# Editing a minibinder against an HTH hxlR-type protein

The target is an HTH hxlR-type domain-containing protein from Candidatus Lokiarchaeota archaeon.

Target sequence: MELENIPENEDKLEWHCVTNHINSTCSTECLLRSVFDLFGKKFTLLIVRLLLVNKKMRFNELEKEIGGSPKTITQRLRDLEEKGLVSRKVYNEIPIRVEYSLTEAGVALDSVFSTISKWVKLWIIK

Starting binder: PSSFLDLPTEEMNDPEFQELYRFMLFSYSILLRELKKNGGSPEEIERLHKFFTDQLEEVKENFADD

All structures and binding effects described here are computed predictions, not experimental findings.

## Trial 1: R47N + Q55D

What does R47N + Q55D, in binder helix 3, do to the starting design?

Prediction: The pair is expected to hurt, so the starting design remains the current lead. Binder R47 forms a salt bridge with target E29, and binder Q55 rests against target F36. The variant cannot be placed reliably. Removing the bridge and putting a charge beside an aromatic ring are both plausible costs.

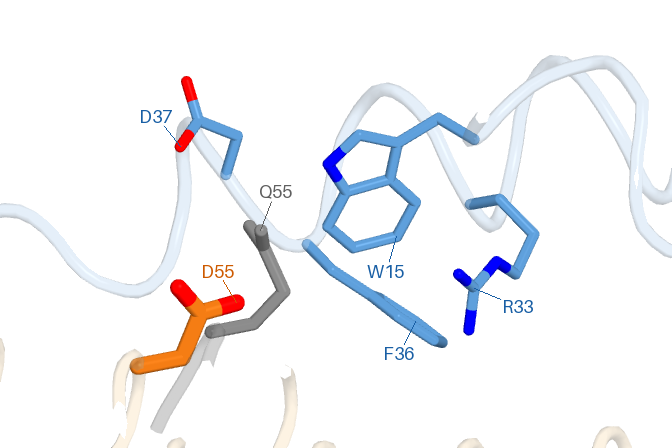
Q55D near target R33, F36 and D37, with the old side chain gray, the new one orange and target residues blue. Here and below, any dashes link polar atoms that lie close in one sampled model; the text goes by what most predictions agree on, which may be fewer bonds.

## Trial 2: F23H + R47F

How does F23H + R47F, spanning binder helices 2 and 3, compare?

Prediction: It scores far below the current lead. Binder F23 sits among target L32, V35, F36, F113 and I116, a hydrophobic patch that probably suits polar histidine poorly. R47F also removes the charge facing target E29, and the binding geometry becomes uncertain.

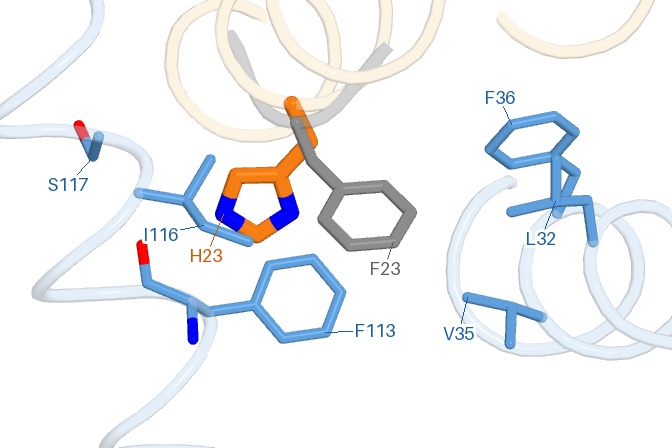
F23H laid onto the earlier pose, among target L32, V35, F36, F113 and I116.

## Trial 3: R22Y + F23M

What follows from R22Y + F23M, neighbours in binder helix 2?

Prediction: A predicted gain makes this the current lead. Binder R22 hydrogen-bonds to target S117 and lies along V120, K121 and I125; the tyrosine instead meets V120 and I124. Methionine keeps target V35, F113 and I116, exchanging L32 and F36 for F39 and L45. Its flexibility may help it fit, but the binder also shifts and other contacts rearrange, so neither edit earns sole credit.

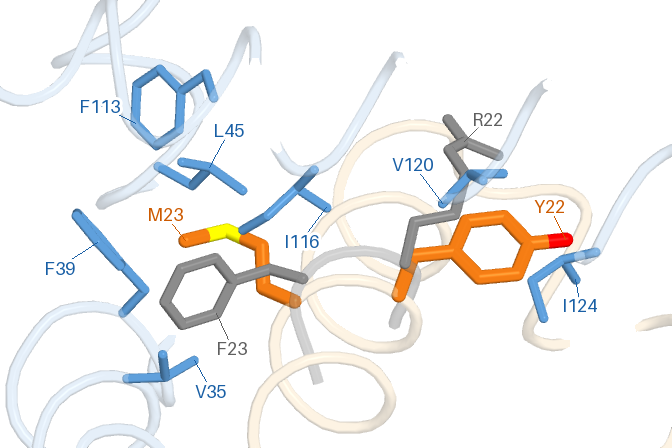
R22Y + F23M with target V35, F39, L45, F113, I116, V120 and I124.

## Trial 4: E16K + V59I

Does E16K in binder helix 2, with V59I in helix 3, help or hurt?

Prediction: This is a large predicted loss, with no dependable model of the complex. Binder E16 hydrogen-bonds to the backbone of target F43, T44, L45 and L46, where a helix begins. Exposed backbone NH groups at helix starts favor a carboxylate, which lysine cannot imitate. V59I adds bulk beside target F36 and may contribute.

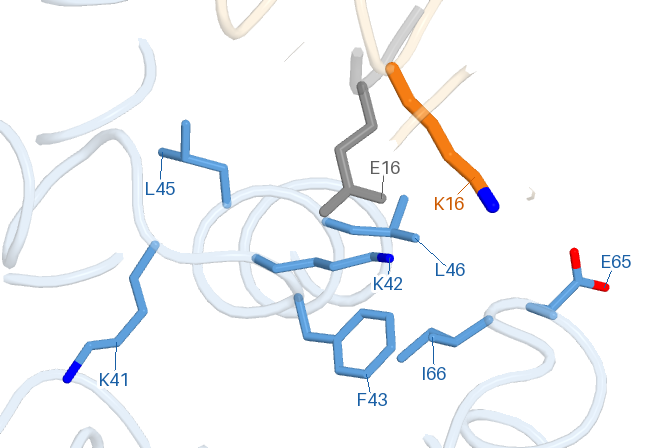
E16K near target K42, F43, L45 and L46.

## Trial 5: E19K + V59I

And if V59I accompanies E19K, in binder helix 2?

Prediction: The variant is far inferior by the score, and its placement is unresolved. Binder E19 touches target L45 and pairs with target R49, so lysine would turn attraction into repulsion. Since V59I appears in both this trial and the previous one, neither charge reversal is isolated.

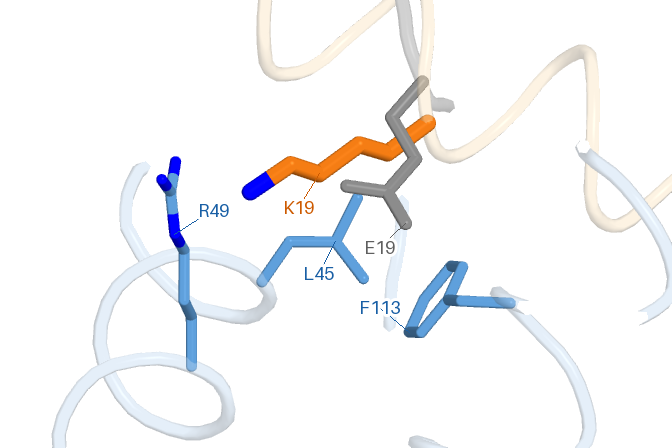
E19K near target L45, R49 and F113.

## Trial 6: F26Y + E34Q

How does F26Y + E34Q, both in binder helix 2, fare?

Prediction: It scores above the current lead and replaces it. The ring at binder position 26 keeps target I116 and W119 and, as tyrosine, also reaches T115. Binder E34 has no lasting contact, whereas glutamine hydrogen-bonds to the backbone of target D11. Either addition could outweigh the lost contact between binder L31 and target L32.

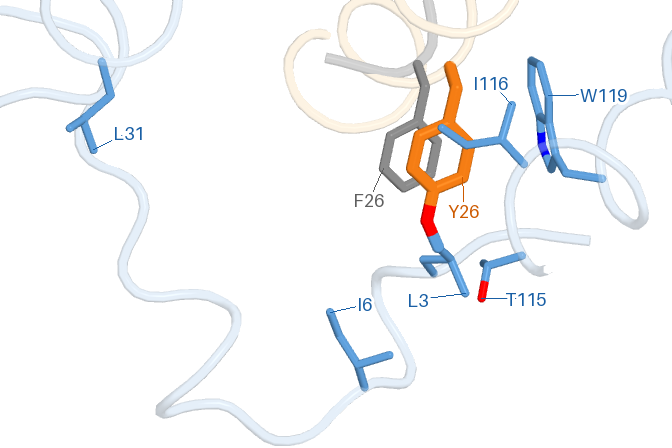
F26Y beside target T115, I116 and W119.

## Trial 7: Y22H + F63E

What is the effect of Y22H in binder helix 2 with F63E in helix 3?

Prediction: The edits are expected to hurt badly. Binder Y22 covers target V120, and binder F63 lies against target K41 and K42. Glutamate might seem a natural partner for lysines, but their long hydrocarbon stems also offer a surface for a ring. Both edits reduce nonpolar area, which may explain why no trustworthy arrangement emerges.

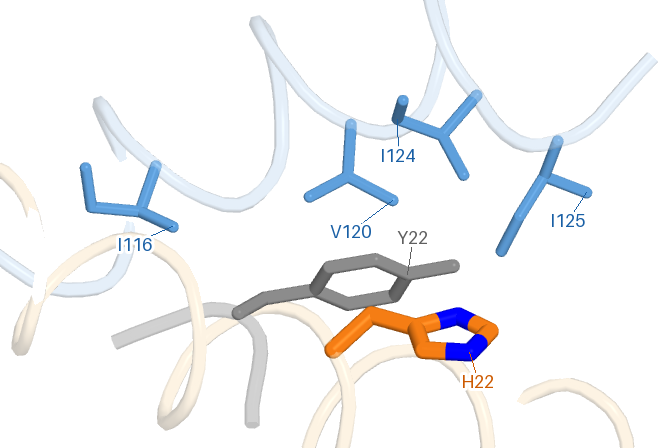
Y22H near target I116, V120, I124 and I125.

## Trial 8: E16Y + D66E

Where does E16Y + D66E, the latter at the binder's C-terminus, rank?

Prediction: It falls far below the current lead by the score. Tyrosine still touches target L45 and L46 but makes none of glutamate's backbone hydrogen bonds. Binder residue 66 trades a salt bridge with target K42 for a hydrogen bond to T72. The binder moves, and its N62 releases the backbone of target G40. Packing apparently cannot replace these polar anchors.

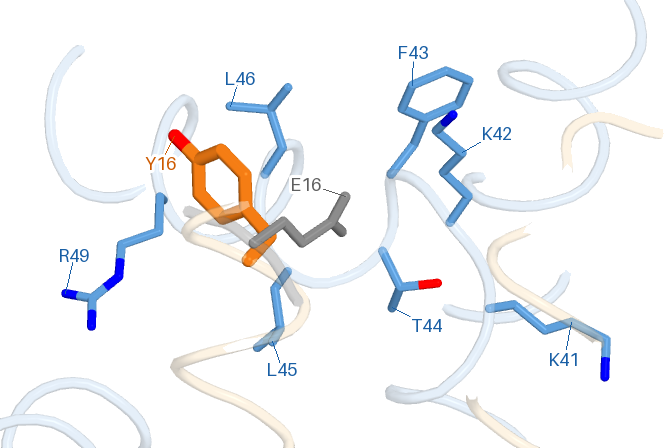
E16Y beside target F43, T44, L45 and L46.

## Trial 9: Y22F + R33D

What does Y22F + R33D, within binder helix 2, change?

Prediction: The score is essentially level, and the current lead stays. In a shifted pose, phenylalanine keeps target V120 and adds I124. Binder R33 only grazes target E4, and aspartate finds no lasting partner. Unless the effects cancel, the tyrosine hydroxyl and this arginine both seem dispensable.

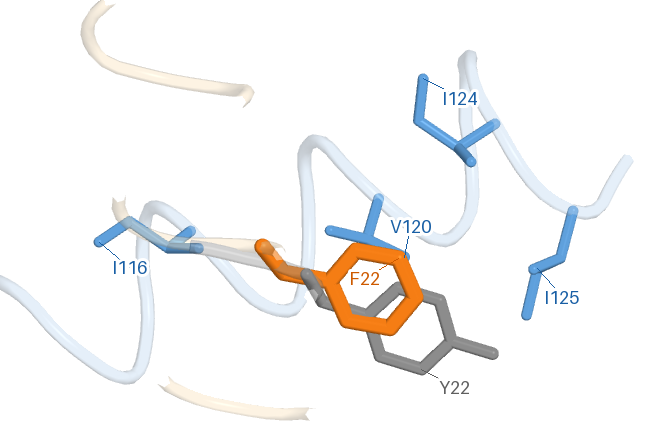
Y22F near target V120 and I124.

## Trial 10: E16R + E44A

How does E16R fare alongside E44A in binder helix 3?

Prediction: A large predicted loss results, and the docking is uncertain. Binder E44 has no persistent target contact, which points suspicion toward position 16. Arginine cannot accept the backbone hydrogen bonds, and it brings positive charge near target K42 and R49.

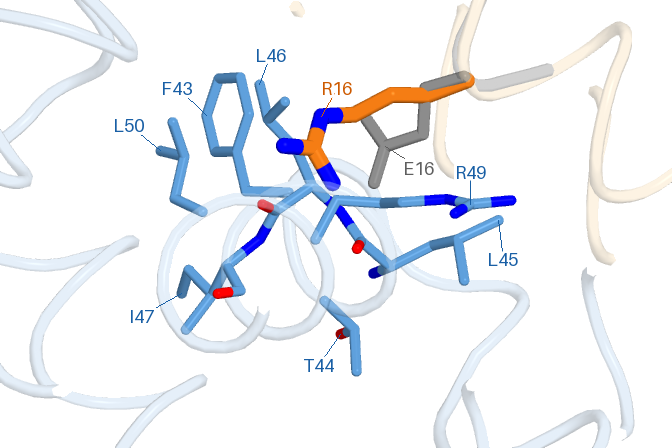
E16R laid onto the earlier pose, near target F43, T44, L45, L46 and R49.

## Trial 11: S27D + F51V

What comes of S27D in binder helix 2 with F51V in helix 3?

Prediction: The pair is much inferior by the score. Binder S27 just brushes target L32, while binder F51 spreads across target E29, L32 and R33. The variant settles into no convincing position, plausibly because aspartate puts charge beside a leucine while valine covers less surface than the ring.

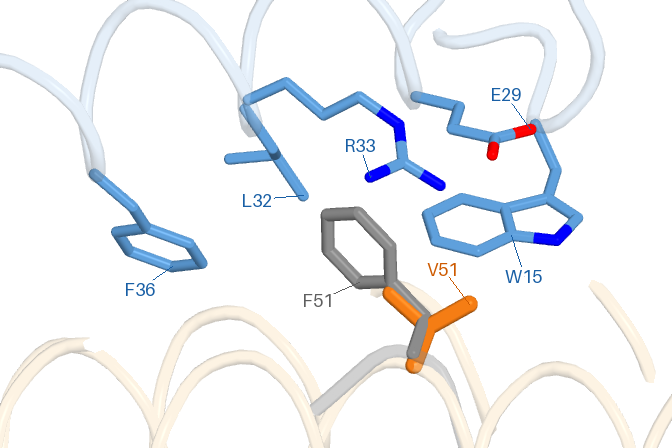
F51V laid onto the earlier pose, near target E29, L32, R33 and F36.

## Trial 12: Y22E + Y26R

What happens with Y22E + Y26R, a turn apart on binder helix 2?

Prediction: These edits are expected to hurt greatly. Binder Y22 contacts target V120, and binder Y26 contacts target T115, I116 and W119. Charged groups are costly to bury against such a largely nonpolar surface, a likely reason the complex is no longer modelled with confidence.

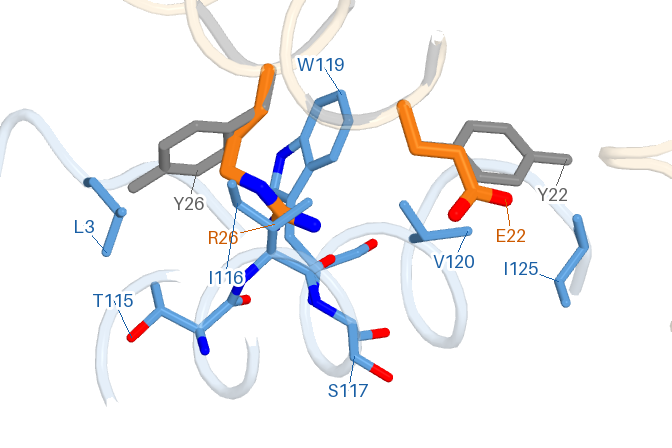
Y22E + Y26R laid onto the earlier pose, near target T115, I116, W119 and V120.

## Trial 13: E16T + F52V

How does E16T compare when joined by F52V in binder helix 3?

Prediction: The variant scores far below the current lead and lacks a reliable fit. Threonine is polar but uncharged, and probably too short to reach the target backbone as binder E16 does. Valine also removes the ring that binder F52 sets against target L32 and F36.

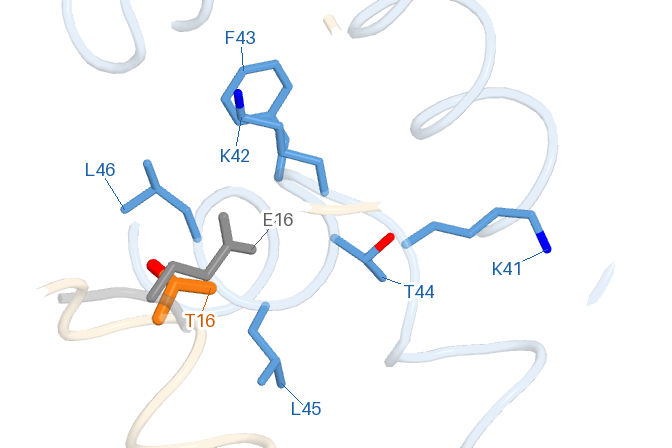
E16T near target F43, T44, L45 and L46.

## Trial 14: E19V + F51K

What does E19V + F51K do for the current lead?

Prediction: It brings a large predicted loss. Valine keeps target L45 but forfeits the salt bridge to R49. Lysine gains a bridge to target E29 while giving up the ring's contacts with L32 and R33, and binder E16 loses its packing against target L46. The new ion pair apparently does not repay these losses.

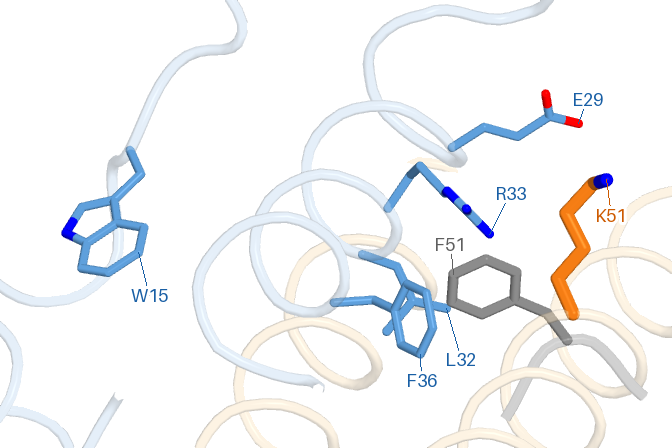
F51K beside target E29, L32 and R33.

## Trial 15: E16M + M23F

What about E16M + M23F, which restores the binder's original residue 23?

Prediction: This design is far inferior by the score. Methionine at 16 lies against target L45, L46 and R49 without the backbone hydrogen bonds. As the binder shifts, F23 regains its original hydrophobic partners. Because the starting design accommodates F23, losing E16 seems the likelier main cost, though the reversion may add to it.

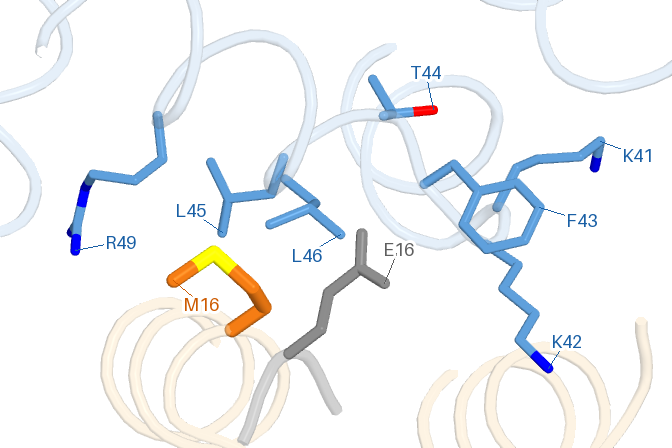
E16M beside target F43, T44, L45, L46 and R49.

## Trial 16: L20I + S27I

How does L20I + S27I, in binder helix 2, turn out?

Prediction: It is superior by the score and becomes the current lead. Binder L20 rests on target F39 and G40, whereas isoleucine only skims them and L45. At binder position 27, a glancing contact with target L32 becomes packing against L32 and F36. The pose adjusts, with binder M23 gaining target F36 and leaving L45 and F113. Added hydrophobic coverage at 27 is a plausible cause, though it is not tested alone.

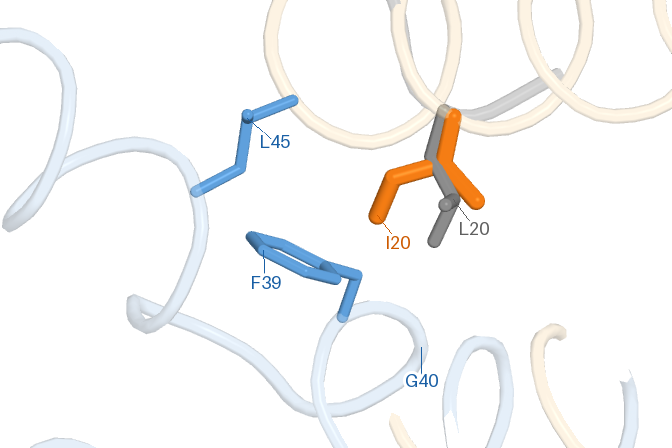
L20I near target F39, G40 and L45.

## The final design

The best design carries L20I + R22Y + F23M + F26Y + S27I + E34Q. It scores far above the start, and its interface is confidently predicted, although the hydrogen bond from binder Q34 does not persist.

Final binder: PSSFLDLPTEEMNDPEFQEIYYMMLYIYSILLRQLKKNGGSPEEIERLHKFFTDQLEEVKENFADD

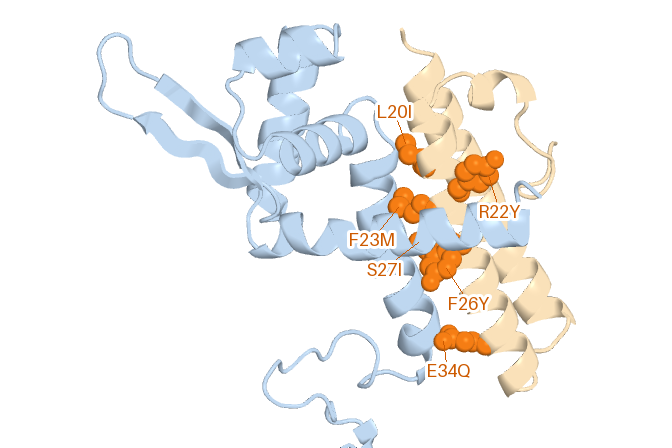
The final complex, with the target pale blue, the binder pale orange and side chains that differ from the start as orange spheres.

## What this target wants from a binder

The predictions favor glutamate at binder position 16, hydrogen-bonded to the target backbone from F43 to L46, and glutamate at 19, paired with target R49. Every variant replacing either scores far lower, though always with a second edit.

They also favor a broad nonpolar face. On binder helix 2, that means tyrosine or phenylalanine at 22 against target V120, tyrosine at 26 against I116 and W119, and hydrophobic M23, M24 and I27 around target F36. On helix 3, it means rings at 51 and 52 over target L32 and F36, and at 63 against K41 and K42, with binder N62 bonding to the backbone of target G40.

The modelled results argue against reversing the anchoring charges, shrinking the aromatic side chains, or placing histidine or charged residues on the nonpolar face, even where a new salt bridge is available.